Nanobody variants against a YlxR domain protein

An aspartate, set on a helix among glutamates and a lysine, marks the site on this target, a YlxR domain-containing protein from Synergistales. The site also takes in a strand bearing a histidine and a tyrosine, and the proline-containing loop that follows it.

Target sequence: MMTKRRPRTCVACKTEKPKKELIRVVRSPEGHVYVDPTGKGQGRGAYVCSDQNCIEQAKKKDILSKALRTKVPAEIYEDLSQKLGESGNAGQ

Starting nanobody: EVQLVESGGGLVQPGRSLTLSCAASGFTIRLYYMGWYRQAPGKQRELVAAIFVRTINYADSVKGRFTISRDNAKNSIYLQMNSLRPEDTALYYCAAADLSNNEAYWGQGTQVTVSS

Co-folded model of the target and the binder:
Amino acid sequence: MMTKRRPRTCVACKTEKPKKELIRVVRSPEGHVYVDPTGKGQGRGAYVCSDQNCIEQAKKKDILSKALRTKVPAEIYEDLSQKLGESGNAGQ
Amino acid sequence: EVQLVESGGGLVQPGRSLTLSCAASGFTIRLYYMGWYRQAPGKQRELVAAIFVRTINYADSVKGRFTISRDNAKNSIYLQMNSLRPEDTALYYCAAADLSNNEAYWGQGTQVTVSS
């Protein structure tokens, strides 16, 4: 068997998770930060759990900016929080 | 049934413009990652432009020339392509993903050919 799954580590909780439980955020080679669920975006990637607690911790400490070595716009964190809130919980 | 249908491709001269459309059915695009990707013969599929909630991202090769937009009422996204170059020649795909299951859905593609 040549196939080996590569786990990814959430930058907030530091736990290895299957990729289906993680959201990829990418800095493009030109320095633009975006969410990339397809995995086909080029650039430096960082992963965070699809979980409100991990997203809030990443926002609070600006963990994605450290992981991507660039300033991550606040809209990235806000968009992730809004998506998870609307998908799993109708709370504001 | 999730379905994405691209349209608006064609043959155009360098320097001209085209608008691509992607009509979605089977889901509401508002909460989905939506994007345009392209694949030239012999190359891998690459990101062109994507929109997620408020965040918009463009490939460097199209920044300033292409504009993605979303119309939630028509459940559609668009790609305005200005100042087209021969290297923009490719099959253009619409893609959608729901972050909750990390599944990507793809359309059949619409051909854009930029040639004299």

All structures and outcomes here are computed rather than measured, and real binding may differ. Numbering runs sequentially along each chain and follows no antibody scheme. Every swap is in the binder, and each mutant is compared with the reference, meaning the best design so far. The first reference is the starting nanobody, which the prediction cannot place reliably on the target.

Mutant 1. Phe52→Ile/Ala104→Arg changes CDR2 and CDR3, at positions with no assignable contacts. Predicted binding is weaker. The mutant has no dependable placement either, so we cannot tell whether the lost ring or the added charge is responsible.

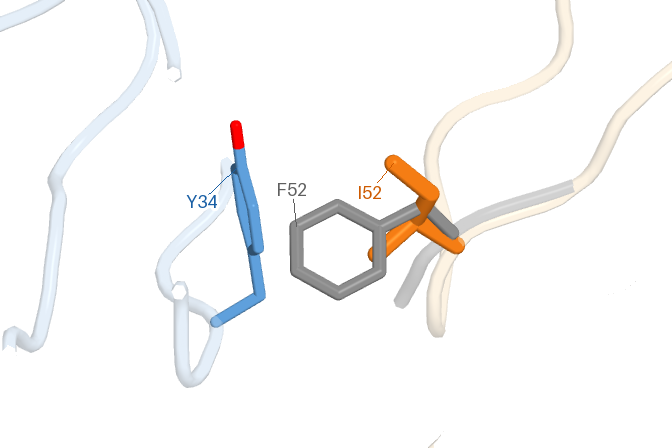
Phe52→Ile near target Tyr34, with the old binder laid onto the new pose, the old side chain gray, the new one orange and target residues blue. In every panel, a dashed line is a polar contact in that particular model; only those that persist from model to model count as bonds in the text.

Mutant 2. Val53→His/Arg54→His puts imidazole rings at adjacent CDR2 positions whose partners are unknown. The prediction hardly moves, and the swaps are not kept. How the binder sits remains uncertain.

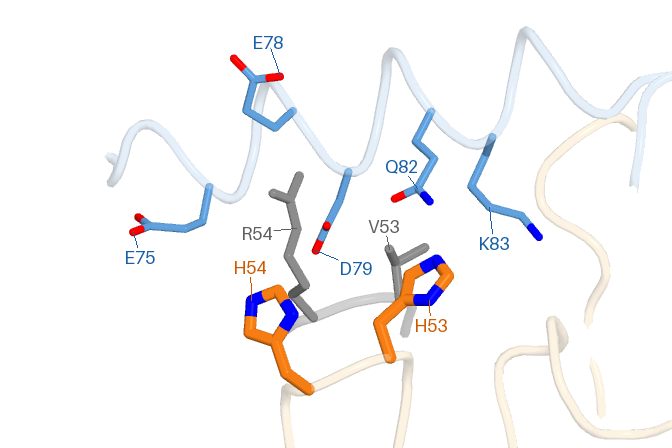
Val53→His/Arg54→His with target Glu75, Glu78, Asp79, Gln82 and Lys83.

Mutant 3. Leu31→Tyr/Thr55→Lys adds an aromatic ring to CDR1 and a positive charge to CDR2, again with no known contacts to go on. Expected binding is about the same, and the reference stands. The longer side chains bring no defined interface.

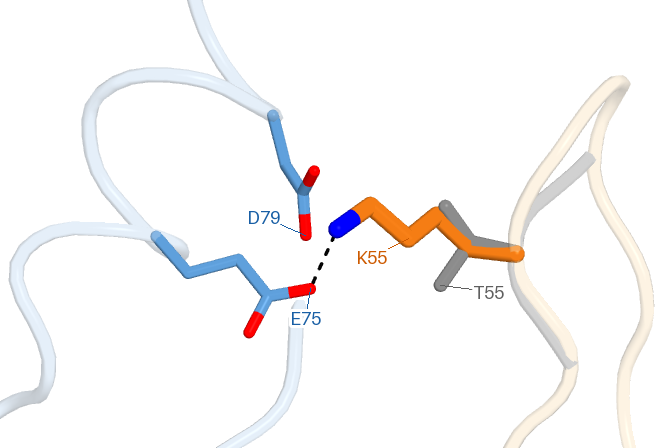
Thr55→Lys near target Glu75 and Asp79, with the old binder overlaid on the new pose.

Mutant 4. Tyr33→Leu/Phe52→Arg replaces aromatic residues of undetermined role in CDR1 and CDR2. The pair is expected to hurt. Both mutants lacking Phe52 fare worse, which hints that its ring is useful, but each carries another swap and neither yields a trustworthy complex.

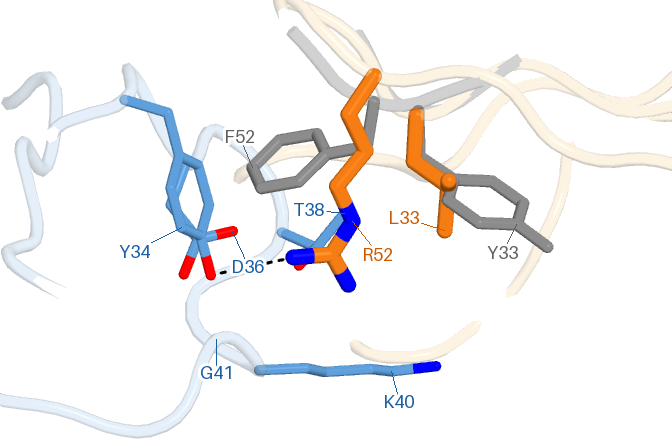
Tyr33→Leu/Phe52→Arg with target Tyr34, Asp36, Thr38 and Lys40, the old binder superimposed on the new pose.

Mutant 5. Tyr33→Met/Val53→Arg/Thr55→Trp trades a CDR1 ring for a flexible chain and enlarges two small CDR2 residues, none with an established partner. The result is weaker predicted binding. With the placement still unresolved, no contact explains it.

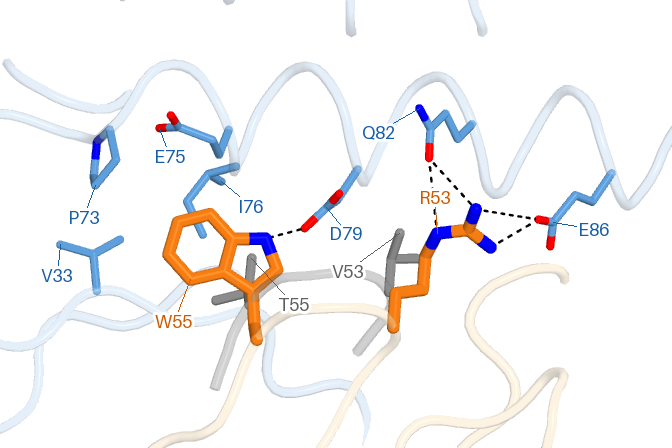
Val53→Arg/Thr55→Trp among target residues including Glu75, Ile76, Asp79 and Gln82.

Mutant 6. Tyr33→Leu/Asn57→Trp removes a ring from CDR1 and adds a large one to CDR2, where the old contacts are likewise undefined. Modelled binding weakens. The binder finds no reliable orientation, and the effects of the swaps cannot be separated.

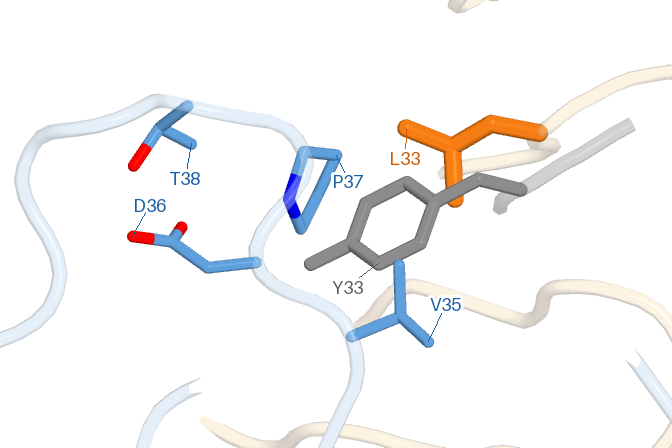
Tyr33→Leu beside target Val35, Asp36, Pro37 and Thr38.

Mutant 7. Arg30→Leu/Tyr33→Ile/Arg54→Tyr replaces two arginines and the CDR1 tyrosine, all without assigned partners. This too is expected to hurt, and the complex stays uncertain. Every mutant that replaces Tyr33 comes out worse, so the tyrosine may be worth keeping, although it is never changed alone.

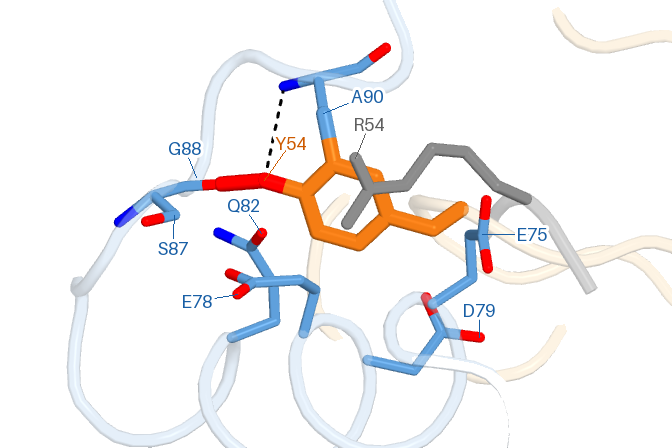
Arg54→Tyr with target residues including Glu75, Glu78, Asp79 and Gln82.

Mutant 8. Asn57→His changes a single CDR2 residue, whose contacts in the starting design are unknown. Predicted binding is far stronger, and this becomes the reference. The binder now has a defined position, with His57 lying against target His32 and Tyr34. A flat imidazole probably offers these strand residues a better packing surface than the smaller amide does. A ring here is no guarantee, since tryptophan did not rescue mutant 6, though that design also lacked binder Tyr33.

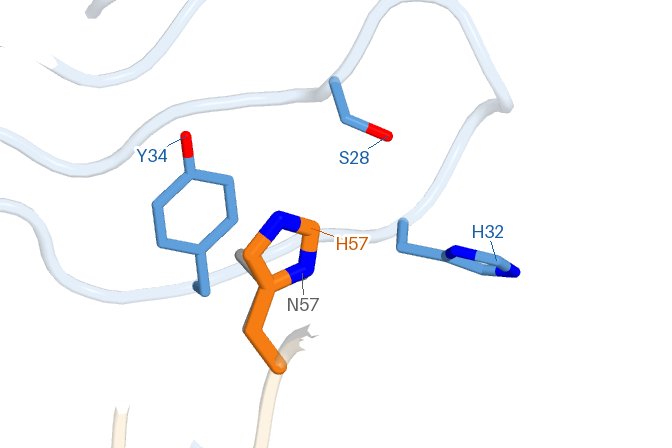
Asn57→His with target Ser28, His32 and Tyr34.

Mutant 9. Val53→Tyr enlarges a CDR2 residue that rests against target Asp79, the helix aspartate. The swap is expected to hurt badly. The tyrosine keeps that contact, reaches target Gln82 and Lys83, and hydrogen bonds to Glu86. Elsewhere, however, binder Leu31, Arg45 and Thr55 lose their contacts with target Gln82, Lys40 and Glu75, respectively. The likely reading is that the ring fits only by shifting the binder, so a side chain can gain partners while the interface as a whole suffers.

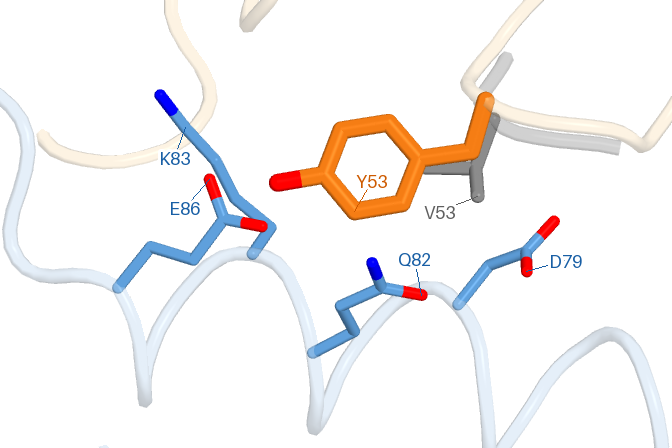
Val53→Tyr with target Asp79, Gln82, Lys83 and Glu86.

Mutant 10. Arg54→Tyr replaces a residue that forms salt bridges with target Glu78 and Asp79, plus a backbone hydrogen bond to Asp79. Predicted binding is essentially unchanged, so arginine stays. The tyrosine lies along target Glu75, Glu78 and Asp79 and keeps the backbone bond. Binder Val53 gains its own backbone bond to Asp79, while Leu31 and Phe52 lose some packing against the helix. The gains seem to offset the losses, suggesting that a positive charge is not essential here.

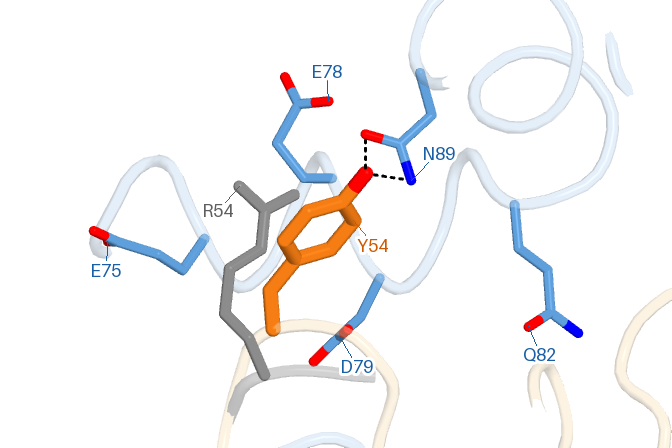
Arg54→Tyr alongside target Glu75, Glu78, Asp79 and Gln82.

Mutant 11. Asn101→Thr alters a CDR3 residue that only grazes target Lys20. It makes no appreciable difference to the prediction and is not carried forward. Threonine meets Lys20 just as lightly, as one might expect when exchanging small polar residues at the rim of an interface.

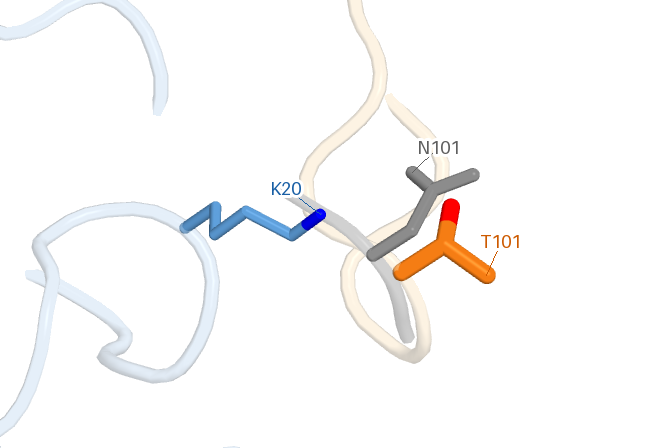
Asn101→Thr near target Lys20.

Mutant 12. Asn101→Arg puts a long, charged chain at the same glancing contact with target Lys20. Expected binding is weaker. The arginine also makes little contact, so packing does not explain the result. Repulsion from the lysine is plausible and would fit the tolerance of neutral threonine.

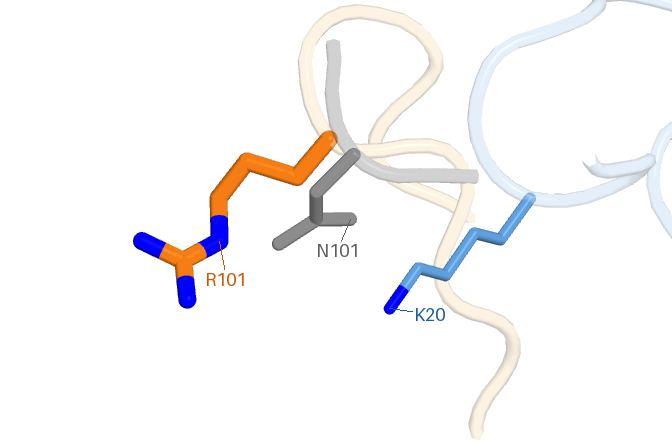
Asn101→Arg near target Lys20.

Mutant 13. Val53→Ile/Arg54→Lys/Ser100→Leu changes the valine against target Asp79, the arginine bridging Glu78 and Asp79, and a CDR3 serine that merely brushes target Ser50, Lys83, Leu84 and Ser87. Together the swaps are expected to help, and all three enter the reference. Ile53 extends its contact to target Gln82 and Lys83, while Lys54 preserves the salt bridges and the backbone bond. Leu100 leans on target Lys83 and makes a backbone hydrogen bond to Ser50. Isoleucine may fill the space along the helix without the disruption tyrosine causes, but no single swap can take the credit.

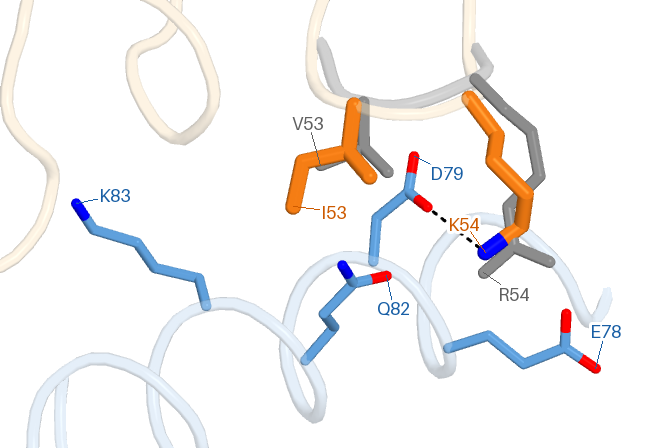
Val53→Ile/Arg54→Lys with target Glu78, Asp79, Gln82 and Lys83.

Mutant 14. Tyr58→Arg/Leu99→Phe/Leu100→Ile involves a tyrosine in faint contact with target Glu30, a leucine nestled against target Ile23, Val35 and Pro37, and the leucine that meets target Ser50 and Lys83. Predicted binding falls. Phe99 reaches target Ser50, Leu80 and Lys83 but leaves Val35, Ile100 loses the backbone bond to Ser50, and Arg58 only skims His32. Target Thr38 now meets binder Tyr33 instead of Tyr37, while binder Phe52 parts from Leu80 and Lys54 from Glu78. The ring may be too bulky, or the β-branched isoleucine may constrain the loop unfavorably.

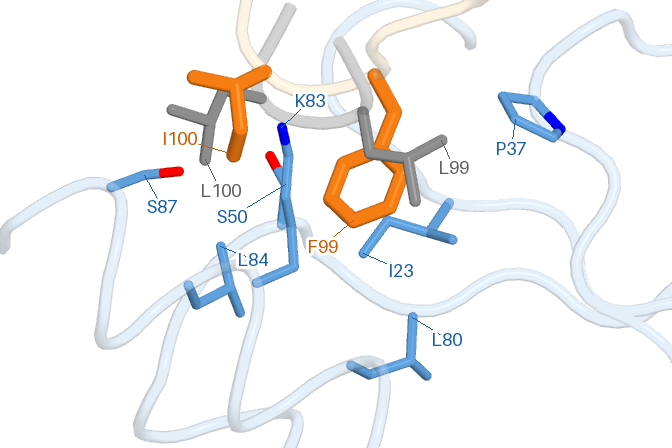
Leu99→Phe/Leu100→Ile with target residues including Ile23, Pro37, Ser50, Leu80 and Lys83.

Mutant 15. Leu99→Val/Leu100→Gly shrinks the same CDR3 leucines, the first against target Ile23, Val35 and Pro37, the second at Ser50 and Lys83. Predicted binding is stronger, making this the new reference. Val99 retains the hydrophobic partners, and Gly100 keeps the backbone bond to Ser50 while giving up the Lys83 contact. Binder Leu31 also loses a backbone bond to Lys83, and Tyr37 its packing against target Thr38. The contacts alone do not explain the gain, though a smaller, more pliable loop may settle with less strain.

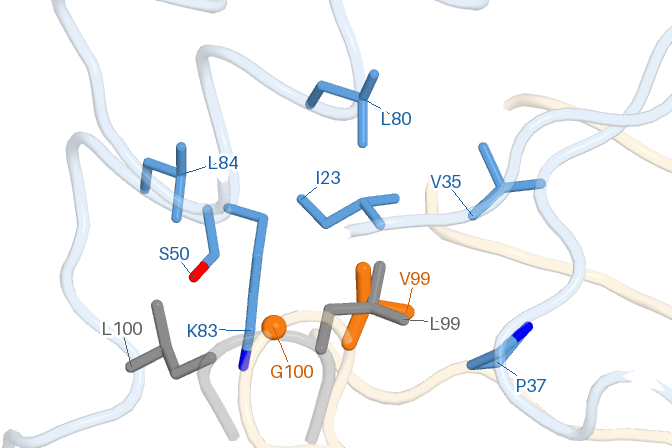
Leu99→Val/Leu100→Gly with target residues including Ile23, Val35, Pro37, Ser50 and Lys83.

Mutant 16. Leu31→Trp/Lys54→His/Val99→Glu alters all three CDRs: Leu31 touches target Glu86, Lys54 pairs with Asp79, and Val99 covers Ile23, Val35 and Pro37. The combination is expected to hurt severely. The binder can no longer be placed with confidence, so there are no new contacts to interpret. A carboxylate on a hydrophobic patch is a likely culprit, because burying it strips away water without supplying a partner. The bulky tryptophan and the lost lysine may also contribute.

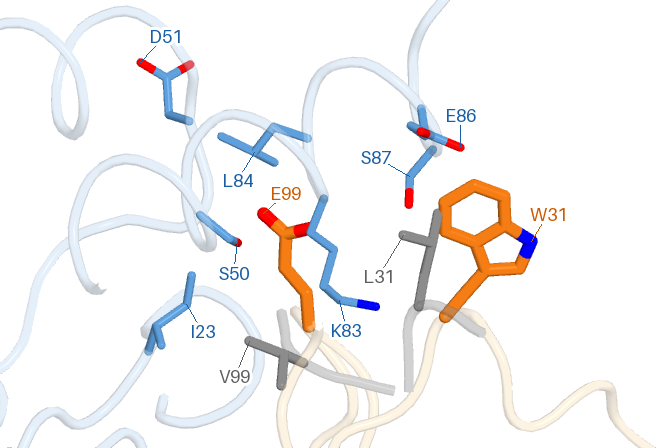
Leu31→Trp/Val99→Glu with target residues including Ile23, Ser50, Lys83 and Glu86.

Mutant 17. Ile53→Asn/Lys54→Asn puts short amides in place of the isoleucine spanning target Asp79, Gln82 and Lys83 and the lysine paired with Asp79. Modelled binding is much weaker. Asn53 stays against Asp79 and hydrogen bonds to its backbone but loses the other partners, and Asn54 scarcely reaches it. Binder Phe52 leaves target Leu80, and Thr55 loses both its Ile76 contact and its backbone bond to Asp79. New contacts from binder Tyr37 to target Thr38 and from Asn102 to the backbone of target Leu22 do not compensate. CDR2 appears to loosen from the helix.

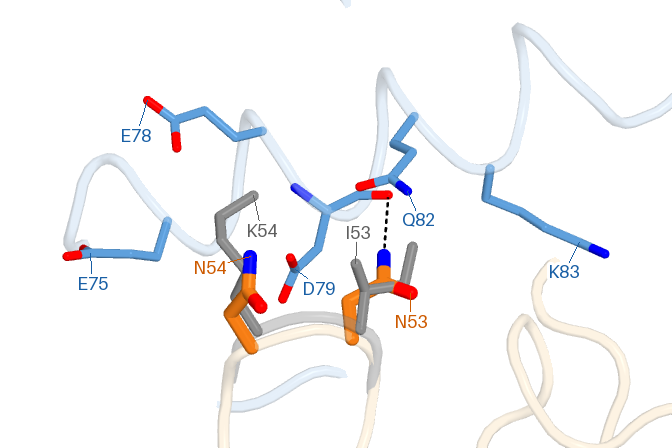
Ile53→Asn/Lys54→Asn with target Glu75, Glu78, Asp79, Gln82 and Lys83.

The best design of the series is mutant 15, which differs from the start by Val53→Ile/Arg54→Lys/Asn57→His/Leu99→Val/Ser100→Gly. Its predicted binding is far stronger than that of the starting nanobody, and its interface is modelled with confidence.

Final sequence: EVQLVESGGGLVQPGRSLTLSCAASGFTIRLYYMGWYRQAPGKQRELVAAIFIKTIHYADSVKGRFTISRDNAKNSIYLQMNSLRPEDTALYYCAAADVGNNEAYWGQGTQVTVSS

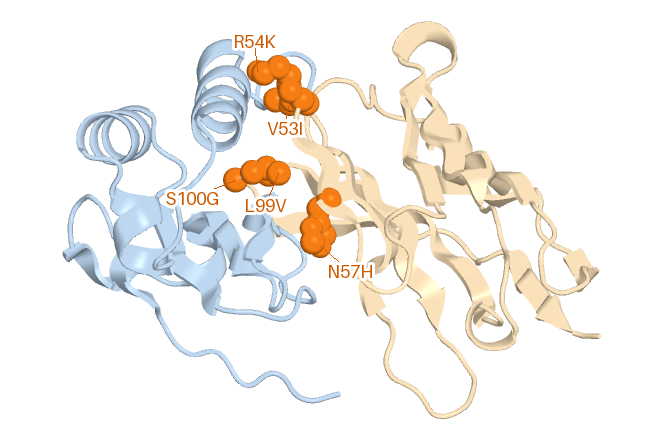
The whole final complex, with the target pale blue, the binder pale orange and the side chains that differ from the start as orange spheres.

Against this target, the predictions favor a CDR2 that engages both strand and helix. The clearest preference is histidine at binder position 57, which lies against target His32 and Tyr34 and, in the final model, hydrogen bonds to His32. Binder residues 52 to 55 gather around target Asp79. The favored arrangement has phenylalanine at 52, a medium aliphatic chain at 53 and a hydrogen-bonding threonine at 55. At 54, lysine, arginine and tyrosine all appear acceptable, and all keep the backbone bond to Asp79.

In CDR3, the predictions favor a compact hydrophobic residue at 99 for target Ile23, Val35 and Pro37, next to a residue such as glycine at 100 whose backbone can bond to Ser50. Binder Tyr33 also covers Pro37 and seems worth retaining. Salt bridges from binder Arg30 to target Glu86 and from binder Asp98 to target Lys83 extend the interface, as do framework Tyr37, Leu47 and Trp106, though none is tested alone.

The single swaps argue against tyrosine at 53 and arginine at 101. With less certainty, the combined swaps argue against removing the rings at 33 and 52, placing short amides at both 53 and 54, or putting a charge or a large ring at 99.